User: What surface does this nanobody cover on its target, a bacterial DUF1801 domain-containing protein?

Target: MELTEYLANIPKSRKSRFESIRKRIKILYLKAKESMRYKMPTYEFAEGWVALANQKSYISLYTCSFAHIAEFKDKHGTIKTGRGCINFRDRDEIPLTDLDSVIQSAMEFRH

Starting nanobody: QVQLQESGGGLVQAGGSLRLSCTASGRTSRYGWMGWFRQAPGKDREFVAAINWIDGITDNAGSVKGRFTISRDNAKNTVYLQMNSLKPEDTAVYYCAAAPAMDENGNLLVEYWGQGTQVTVSS

Modelled complex:
Amino acid sequence: MELTEYLANIPKSRKSRFESIRKRIKILYLKAKESMRYKMPTYEFAEGWVALANQKSYISLYTCSFAHIAEFKDKHGTIKTGRGCINFRDRDEIPLTDLDSVIQSAMEFRH
Amino acid sequence: QVQLQESGGGLVQAGGSLRLSCTASGRTSRYGWMGWFRQAPGKDREFVAAINWIDGITDNAGSVKGRFTISRDNAKNTVYLQMNSLKPEDTAVYYCAAAPAMDENGNLLVEYWGQGTQVTVSS
């Protein structure tokens, strides 16, 4: 699926929330490469990356490691997380400014 | 281009042990997870175990919990699967996998696969 089609298929009820996170990523990393590399909108800056997915039950912000999201989880314990992703249910209020450190940690990560 | 090279497969009697190795070459091999899947004849490929390259967190399938241990050597870009107390049901081709991430459902988003190594457990 191409990026334009993926974005067009996001449900109307979620489009504003999805775009608000996407805009944070693009504001912080204007030169990031946007692609469908991991079958979801993926943002690469040098060796670092984040990805943003519309899932069945939530909008997910993916990173490669829990290390990038641990501080966010400590502060926002009621928001669900996986082993490297933050999963925003439709009822969750998205703390957009607190995502900046997550995005920066993941995008600045080097081997 | 990432390349995954498995080794350590073979024939072993039930109750025995094997150690599989997977060495990764290429830059993207360090983006998150490496692990193992297996595929028995006539069955779908199934998850076995994975380790996060960065934070060392591991995940094991229930069917191998307590018997298989995944580990890593970051300096060698290598993950290991120590398989103990092997059963005939463990007979399969074992595939090394590299993935950028693991989703909340425990599914690896596999980007690269190895060619596979045969493990055969005789009764």

Reply: It covers a patch of loops and strands, including the target's Tyr38, Trp49, Tyr62 and Arg83, using all three of its binding loops, the CDRs. Numbering is sequential along each chain, with no antibody scheme. Every structure and binding outcome here is computed, and none is measured in an assay.

User: Each round mutates the incumbent, the best binder so far. Is glycine 32 to asparagine preferred over the start?

Reply: No, the start is predicted to bind far better. Gly32, in CDR1, only grazes the target's Cys64, and the variant has no reliable placement. That faint contact doesn't explain so large a loss.

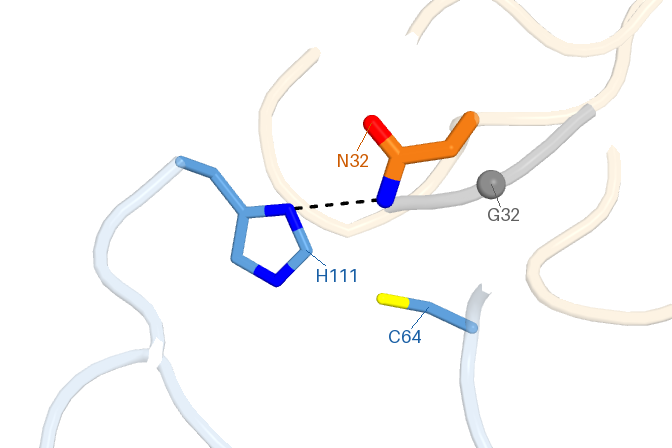
Glycine 32 to asparagine near the target's Cys64 and His111, with the old side chain gray, the new orange and target residues blue. Here and below, any dashes link polar atoms that lie close in one sampled model; the description keeps to bonds found in a majority of the models.

User: Do threonine 28 to leucine, aspartate 55 to serine and proline 100 to aspartate make a stronger binder?

Reply: No, a much weaker one is predicted, with no dependable pose. Thr28 has no lasting contact, but CDR2's Asp55 hydrogen-bonds to the target's Ser65 and Phe66 backbone, and CDR3's Pro100 rests against its Tyr38 and Trp49. Disturbing either could be costly.

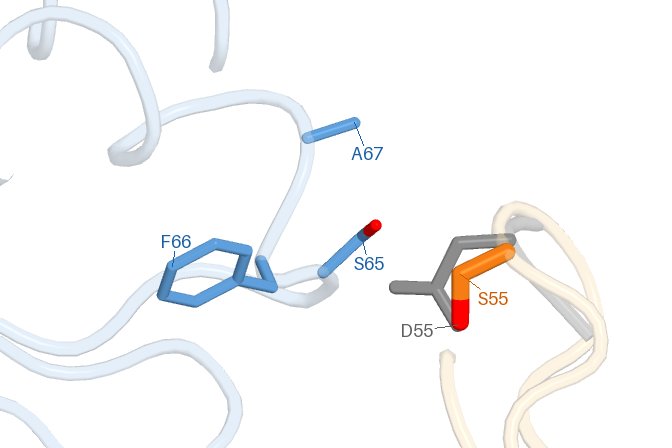
Aspartate 55 to serine, overlaid on the earlier pose, by the target's Ser65, Phe66 and Ala67.

User: Does glutamate 111 to glutamine bind better or worse?

Reply: Worse, by prediction. This CDR3 glutamate forms a salt bridge with the target's Arg37. Neutral glutamine leans on the target's Tyr38 instead, apparently a poor exchange for the charge pair.

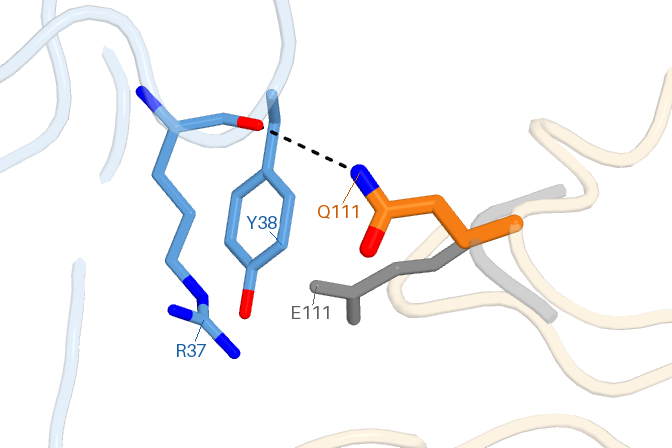
Glutamate 111 to glutamine beside the target's Arg37 and Tyr38.

User: Does threonine 28 to serine strengthen or weaken the complex?

Reply: It is predicted to strengthen it, and becomes the incumbent. Where threonine has no steady partner, serine brushes the target's Glu47, and the binder's Glu104 gains a backbone hydrogen bond to the target's Tyr62. The benefit may be indirect.

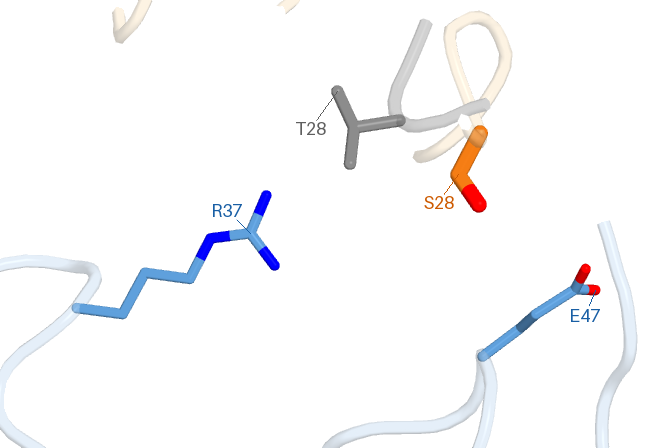
Threonine 28 to serine near the target's Arg37 and Glu47.

User: Should tyrosine 31 to arginine, isoleucine 54 to glycine and threonine 58 to alanine be avoided?

Reply: As a set, yes: predicted binding drops. Arg31 replaces light contacts with a salt bridge to the target's Glu44, but approaches its like-charged Arg37. Gly54 gives up isoleucine's fit against the target's Cys64, Ser65 and Phe109, and neighbouring Asp55 loses its hydrogen bonds. Binder position 58 stays marginal.

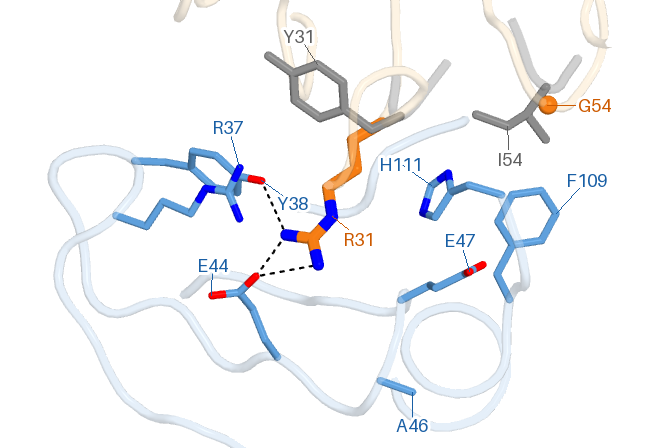
Tyrosine 31 to arginine and isoleucine 54 to glycine, with the target's Arg37, Glu44 and Phe109.

User: What do tyrosine 31 to phenylalanine, proline 100 to alanine and aspartate 103 to serine do to affinity?

Reply: They lower predicted affinity sharply. Phe31 retains only a faint touch on the target's His111, Ala100 keeps the target's Tyr38 but loses Trp49, and Ser103 loosens from its Tyr62. Thinner contact with these rings is a plausible shared cause.

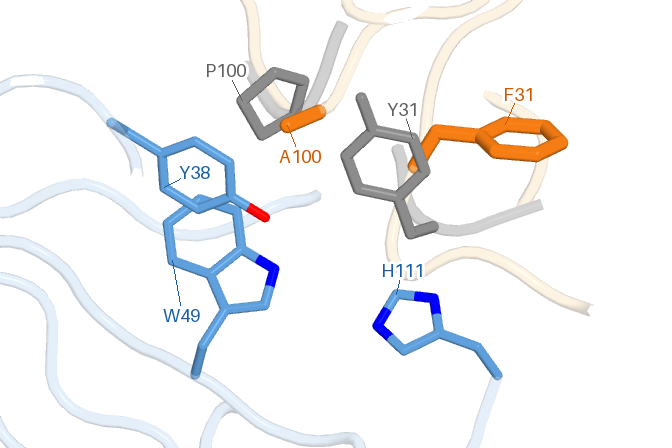
Proline 100 to alanine and tyrosine 31 to phenylalanine, with the target's Tyr38, Trp49 and His111.

User: Is a variant with methionine 102 to alanine, aspartate 103 to asparagine and glutamate 104 to isoleucine preferred?

Reply: No, the incumbent is predicted to bind better. Ala102 still meets the target's Arg83, and Asn103 adds hydrogen bonds to its Tyr62, Arg83 and Asn87. But Ile104 lies against the target's Gly82, abandoning glutamate's hold on Gln55, Tyr58 and Tyr62, which may outweigh those gains.

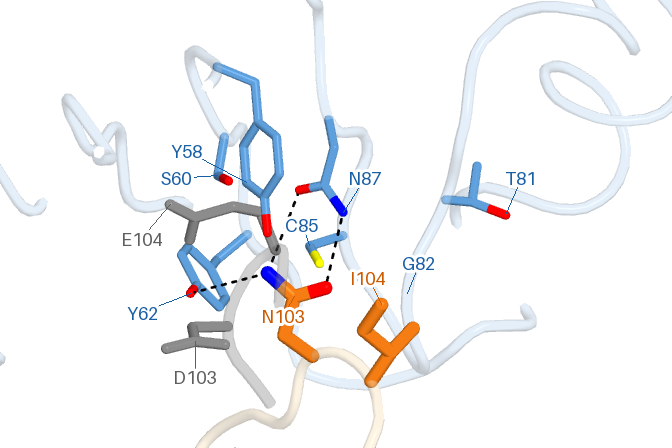
Glutamate 104 to isoleucine and aspartate 103 to asparagine, with the old binder overlaid on the new pose, near the target's Tyr62, Gly82 and Asn87.

User: Is glutamate 104 to alanine, alone, a stronger binder?

Reply: No, it is predicted to be weaker. Alanine still touches the target's Tyr58, but the hydrogen bonds to its Gln55 and Tyr62 disappear. A new bond from the binder's Tyr31 to the target's Arg37 seems not to compensate.

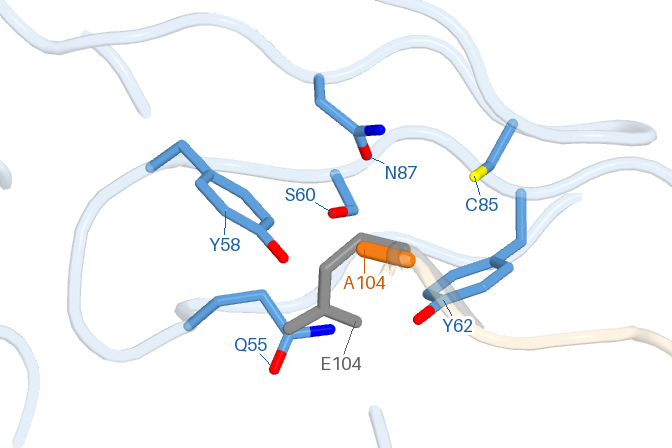
Glutamate 104 to alanine near the target's Gln55, Tyr58 and Tyr62.

User: Does aspartate 103 to glycine bind better or worse?

Reply: Worse, in the prediction. Aspartate lies against the target's Tyr62, which glycine hardly reaches. Neighbouring Glu104 also loses the target's Gln55 and its own backbone bond to Tyr62, suggesting a slacker loop.

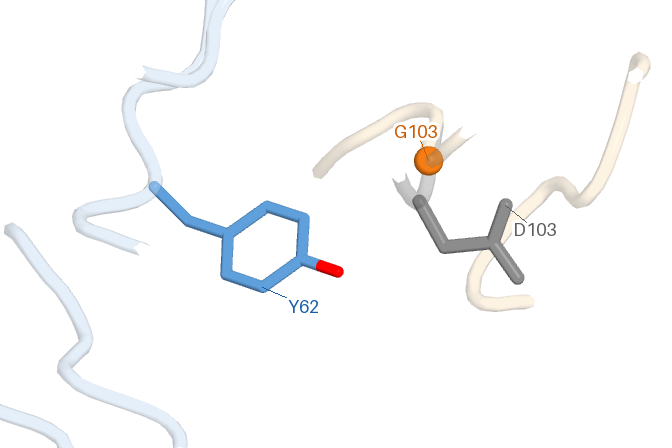
Aspartate 103 to glycine beside the target's Tyr62.

User: Do serine 28 to threonine, tryptophan 33 to tyrosine and isoleucine 54 to tryptophan strengthen or weaken the complex?

Reply: They weaken the modelled complex greatly, leaving its arrangement uncertain. Besides undoing the serine gain, they replace Trp33, which lies against the target's Arg83, and add bulk by its Cys64, Ser65 and Phe109. Their separate costs are unresolved.

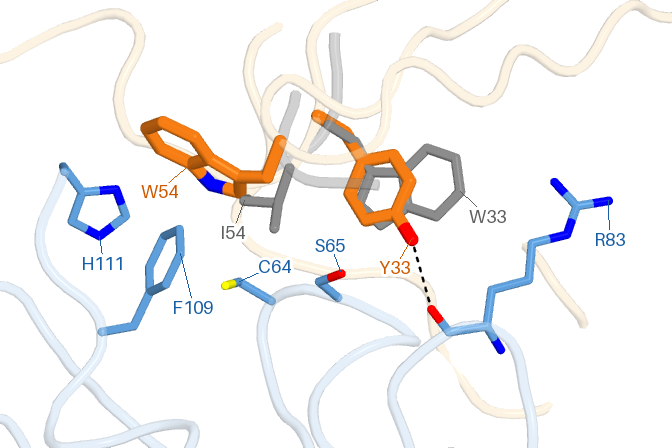
Isoleucine 54 to tryptophan and tryptophan 33 to tyrosine, with the target's Ser65, Arg83 and Phe109.

User: Should aspartate 59 to glutamate, glutamate 104 to alanine and asparagine 105 to tyrosine be avoided?

Reply: No, they boost predicted binding, and all three join the incumbent. Glu59 preserves the salt bridge to the target's Arg83. Ala104 loses glutamate's side-chain bonds but keeps the backbone bond to the target's Tyr62. Unlike the idle asparagine, Tyr105 spreads over the target's Gln55, Ser57 and Tyr58 and hydrogen-bonds to that serine's backbone. Since Ala104 alone hurts, the tyrosine is a likely contributor, though it isn't isolated.

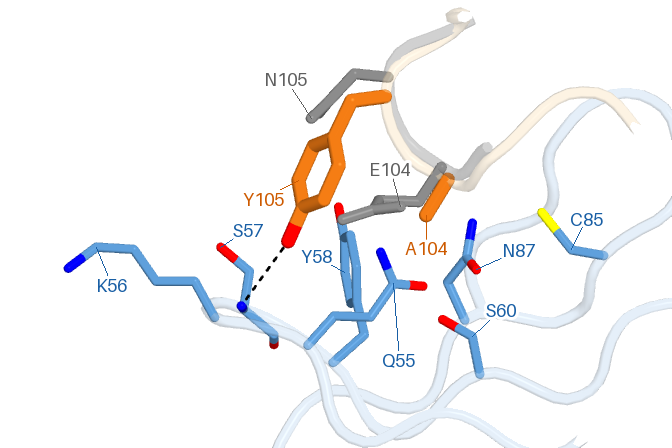
Glutamate 104 to alanine and asparagine 105 to tyrosine, with the target's Gln55, Ser57 and Tyr58.

User: What does leucine 109 to aspartate do to affinity?

Reply: Predicted affinity falls steeply, and no convincing pose emerges. This CDR3 leucine sits against the target's Tyr62, so a short, charged replacement probably removes hydrophobic cover that this design needs.

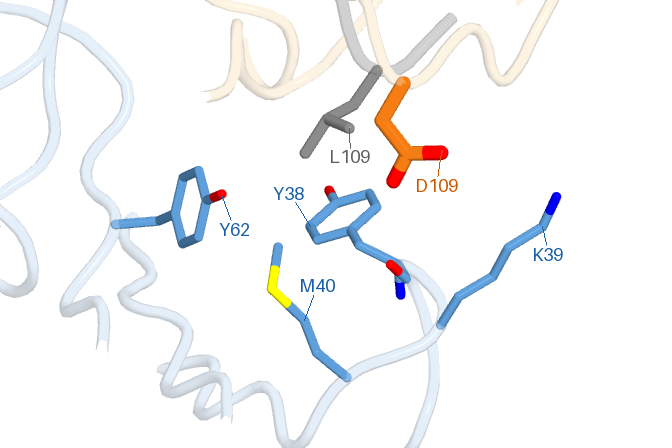
Leucine 109 to aspartate near the target's Tyr38, Met40 and Tyr62.

User: Is a variant with glycine 32 to proline, alanine 101 to phenylalanine and leucine 109 to aspartate preferred?

Reply: Yes, it is predicted to bind better, and all three carry forward. Ala101 touches only the target's Trp49, whereas Phe101 nestles among its Tyr38, Met40, Trp49 and Tyr62. That ring may take over leucine's role at Tyr62, making Asp109, now just skimming Tyr38, tolerable. Pro32 grazes the target's Cys64 as glycine does, and the binder's Ser29 gains a backbone bond to the target's His111.

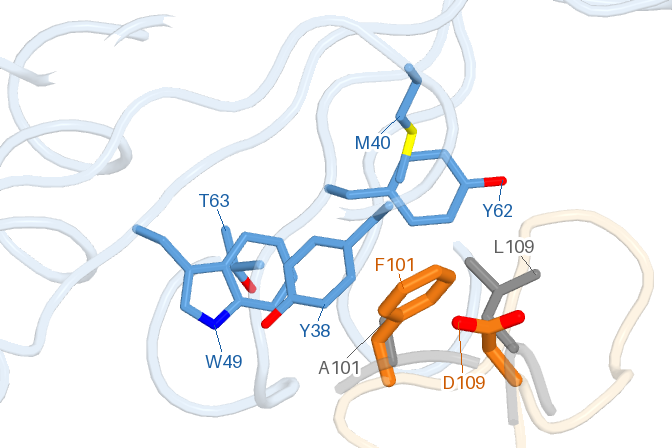
Alanine 101 to phenylalanine and leucine 109 to aspartate, with the target's Tyr38, Met40, Trp49 and Tyr62.

User: Do arginine 30 to lysine, isoleucine 57 to tryptophan and proline 100 to aspartate make a stronger binder?

Reply: No, a far weaker one is predicted. Lys30 keeps the target's His111, Trp57 keeps its Phe66 and Arg83, and Asp100 even adds a salt bridge to its Arg37. However, the binder's Ala104 and Tyr105 leave the target's Tyr58, perhaps because CDR3 rearranges without proline.

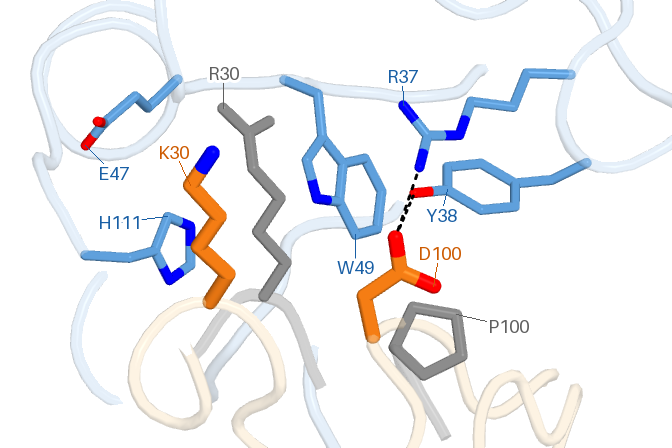
Proline 100 to aspartate and arginine 30 to lysine, with the target's Arg37, Tyr38 and His111.

User: With tryptophan 33 to isoleucine, asparagine 52 to tryptophan and isoleucine 57 to phenylalanine, is binding better or worse?

Reply: Much worse, as modelled, and the pose shifts. Ile33 loses the target's Arg83, Trp52 trades a hydrogen bond to its Cys64 backbone for contact with Arg83, and Phe57 loses its Phe66. The binder's Asp55 also leaves the target's Ser65 and Phe66 for Arg83, a seemingly poor trade.

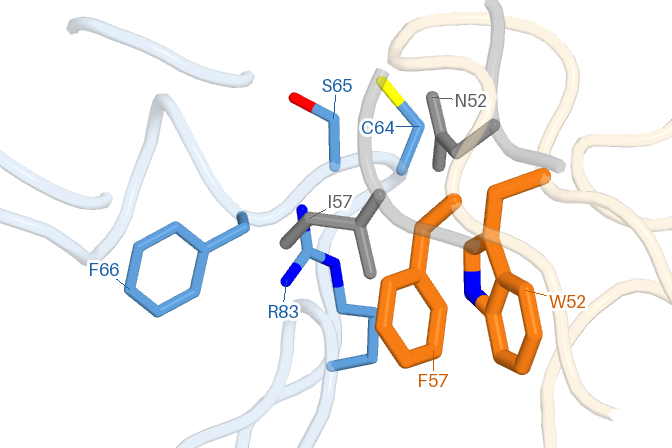
Isoleucine 57 to phenylalanine and asparagine 52 to tryptophan, with the target's Cys64, Phe66 and Arg83.

User: Do serine 29 to alanine, asparagine 52 to isoleucine and phenylalanine 101 to leucine strengthen or weaken the complex?

Reply: They are predicted to weaken it severely, with no trustworthy placement. Isoleucine's side chain cannot make Asn52's bond to the target's Cys64, leucine offers the aromatic cluster less surface, and Ser29 sits by the target's His111. Any could matter.

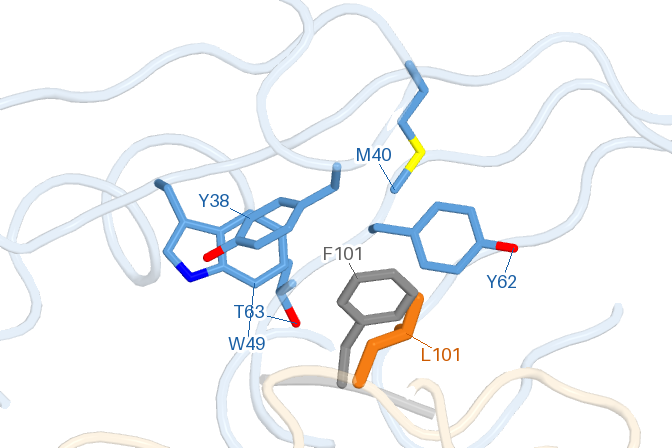
Phenylalanine 101 to leucine, overlaid on the earlier pose, among the target's Tyr38, Met40, Trp49 and Tyr62.

User: Should isoleucine 54 to tryptophan, by itself, be avoided?

Reply: Yes, predicted binding drops heavily. Tryptophan keeps the target's Ser65 and Phe109 and reaches its His111, but the binder's distant Tyr105 loses its bond to the target's Ser57. The bulk may disturb how the nanobody sits, though the contacts hardly explain the size of the loss.

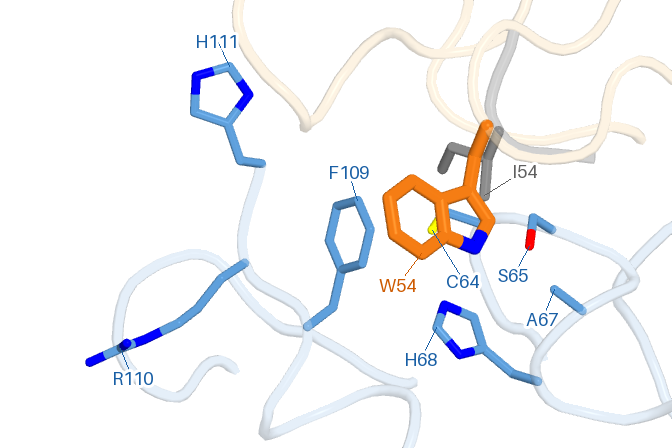
Isoleucine 54 to tryptophan beside the target's Ser65, Phe109 and His111.

User: What do phenylalanine 101 to alanine, alanine 104 to glutamate and tyrosine 105 to asparagine do to affinity?

Reply: These reversions lower predicted affinity greatly. Ala101 retains only the target's Tyr62, Asn105 has no lasting partner, and Glu104 hydrogen-bonds to the target's Tyr58 but loses the backbone bond to Tyr62. This supports the value of the two rings without separating them.

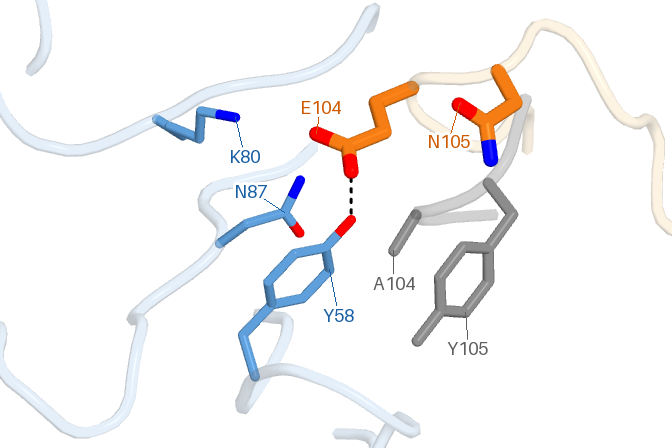
Alanine 104 to glutamate and tyrosine 105 to asparagine, with the old binder overlaid on the new pose, near the target's Tyr58, Lys80 and Asn87.

User: Is alanine 104 to serine preferred?

Reply: No, predicted binding is about the same, so alanine stays. Serine adds hydrogen bonds to the target's Tyr58 and Tyr62, while the binder's Tyr105 gains one to the target's Gln55 but loses its Ser57 bond and Tyr58 contact. The changes appear to cancel.

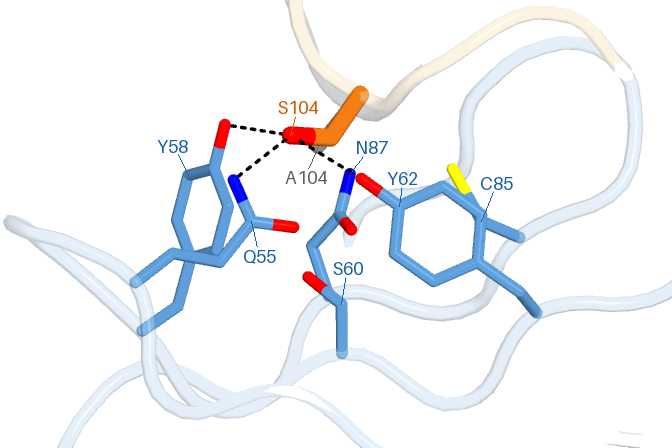
Alanine 104 to serine near the target's Gln55, Tyr58 and Tyr62.

User: Which design is best overall?

Reply: The incumbent carrying Ser28, Pro32, Glu59, Phe101, Ala104, Tyr105 and Asp109. It is predicted to bind far better than the start, with a confidently modelled interface.

Final nanobody: QVQLQESGGGLVQAGGSLRLSCTASGRSSRYPWMGWFRQAPGKDREFVAAINWIDGITENAGSVKGRFTISRDNAKNTVYLQMNSLKPEDTAVYYCAAAPFMDAYGNLDVEYWGQGTQVTVSS

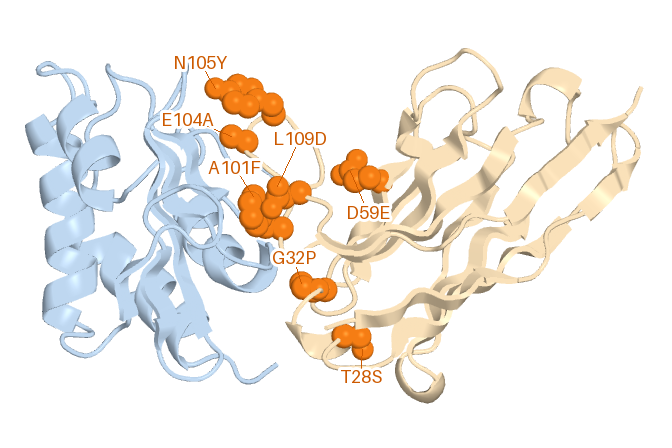
The final complex, with the target pale blue, the binder pale orange and side chains differing from the start as orange spheres.

User: What does this target want from a binder?

Reply: In CDR3, the predictions favor aromatic side chains: Phe101 among the target's Tyr38, Met40, Trp49 and Tyr62, and Tyr105 across its Gln55, Ser57 and Tyr58. Alongside them, they favor keeping Pro100 and Asp103, with alanine or serine at 104 once Tyr105 is present.

In CDR2, they favor polar Asn52 and Asp55 bonding along the target's Cys64 to Phe66, and a medium hydrophobic residue, isoleucine, at 54. The target's Arg83 is met by the binder's Trp33, Ile57, Met102 and an acid at 59. In CDR1, serine is favored at 28, while Ser29 and Arg30 cover the target's His111. Many of these preferences rest on grouped mutations.

The predictions argue against asparagine at binder position 32, tryptophan at 54, glycine at 103 and glutamine at 111, and against aspartate at 109 without accompanying changes such as Phe101. They also caution against adding hydrogen bonds or salt bridges at the expense of existing anchors.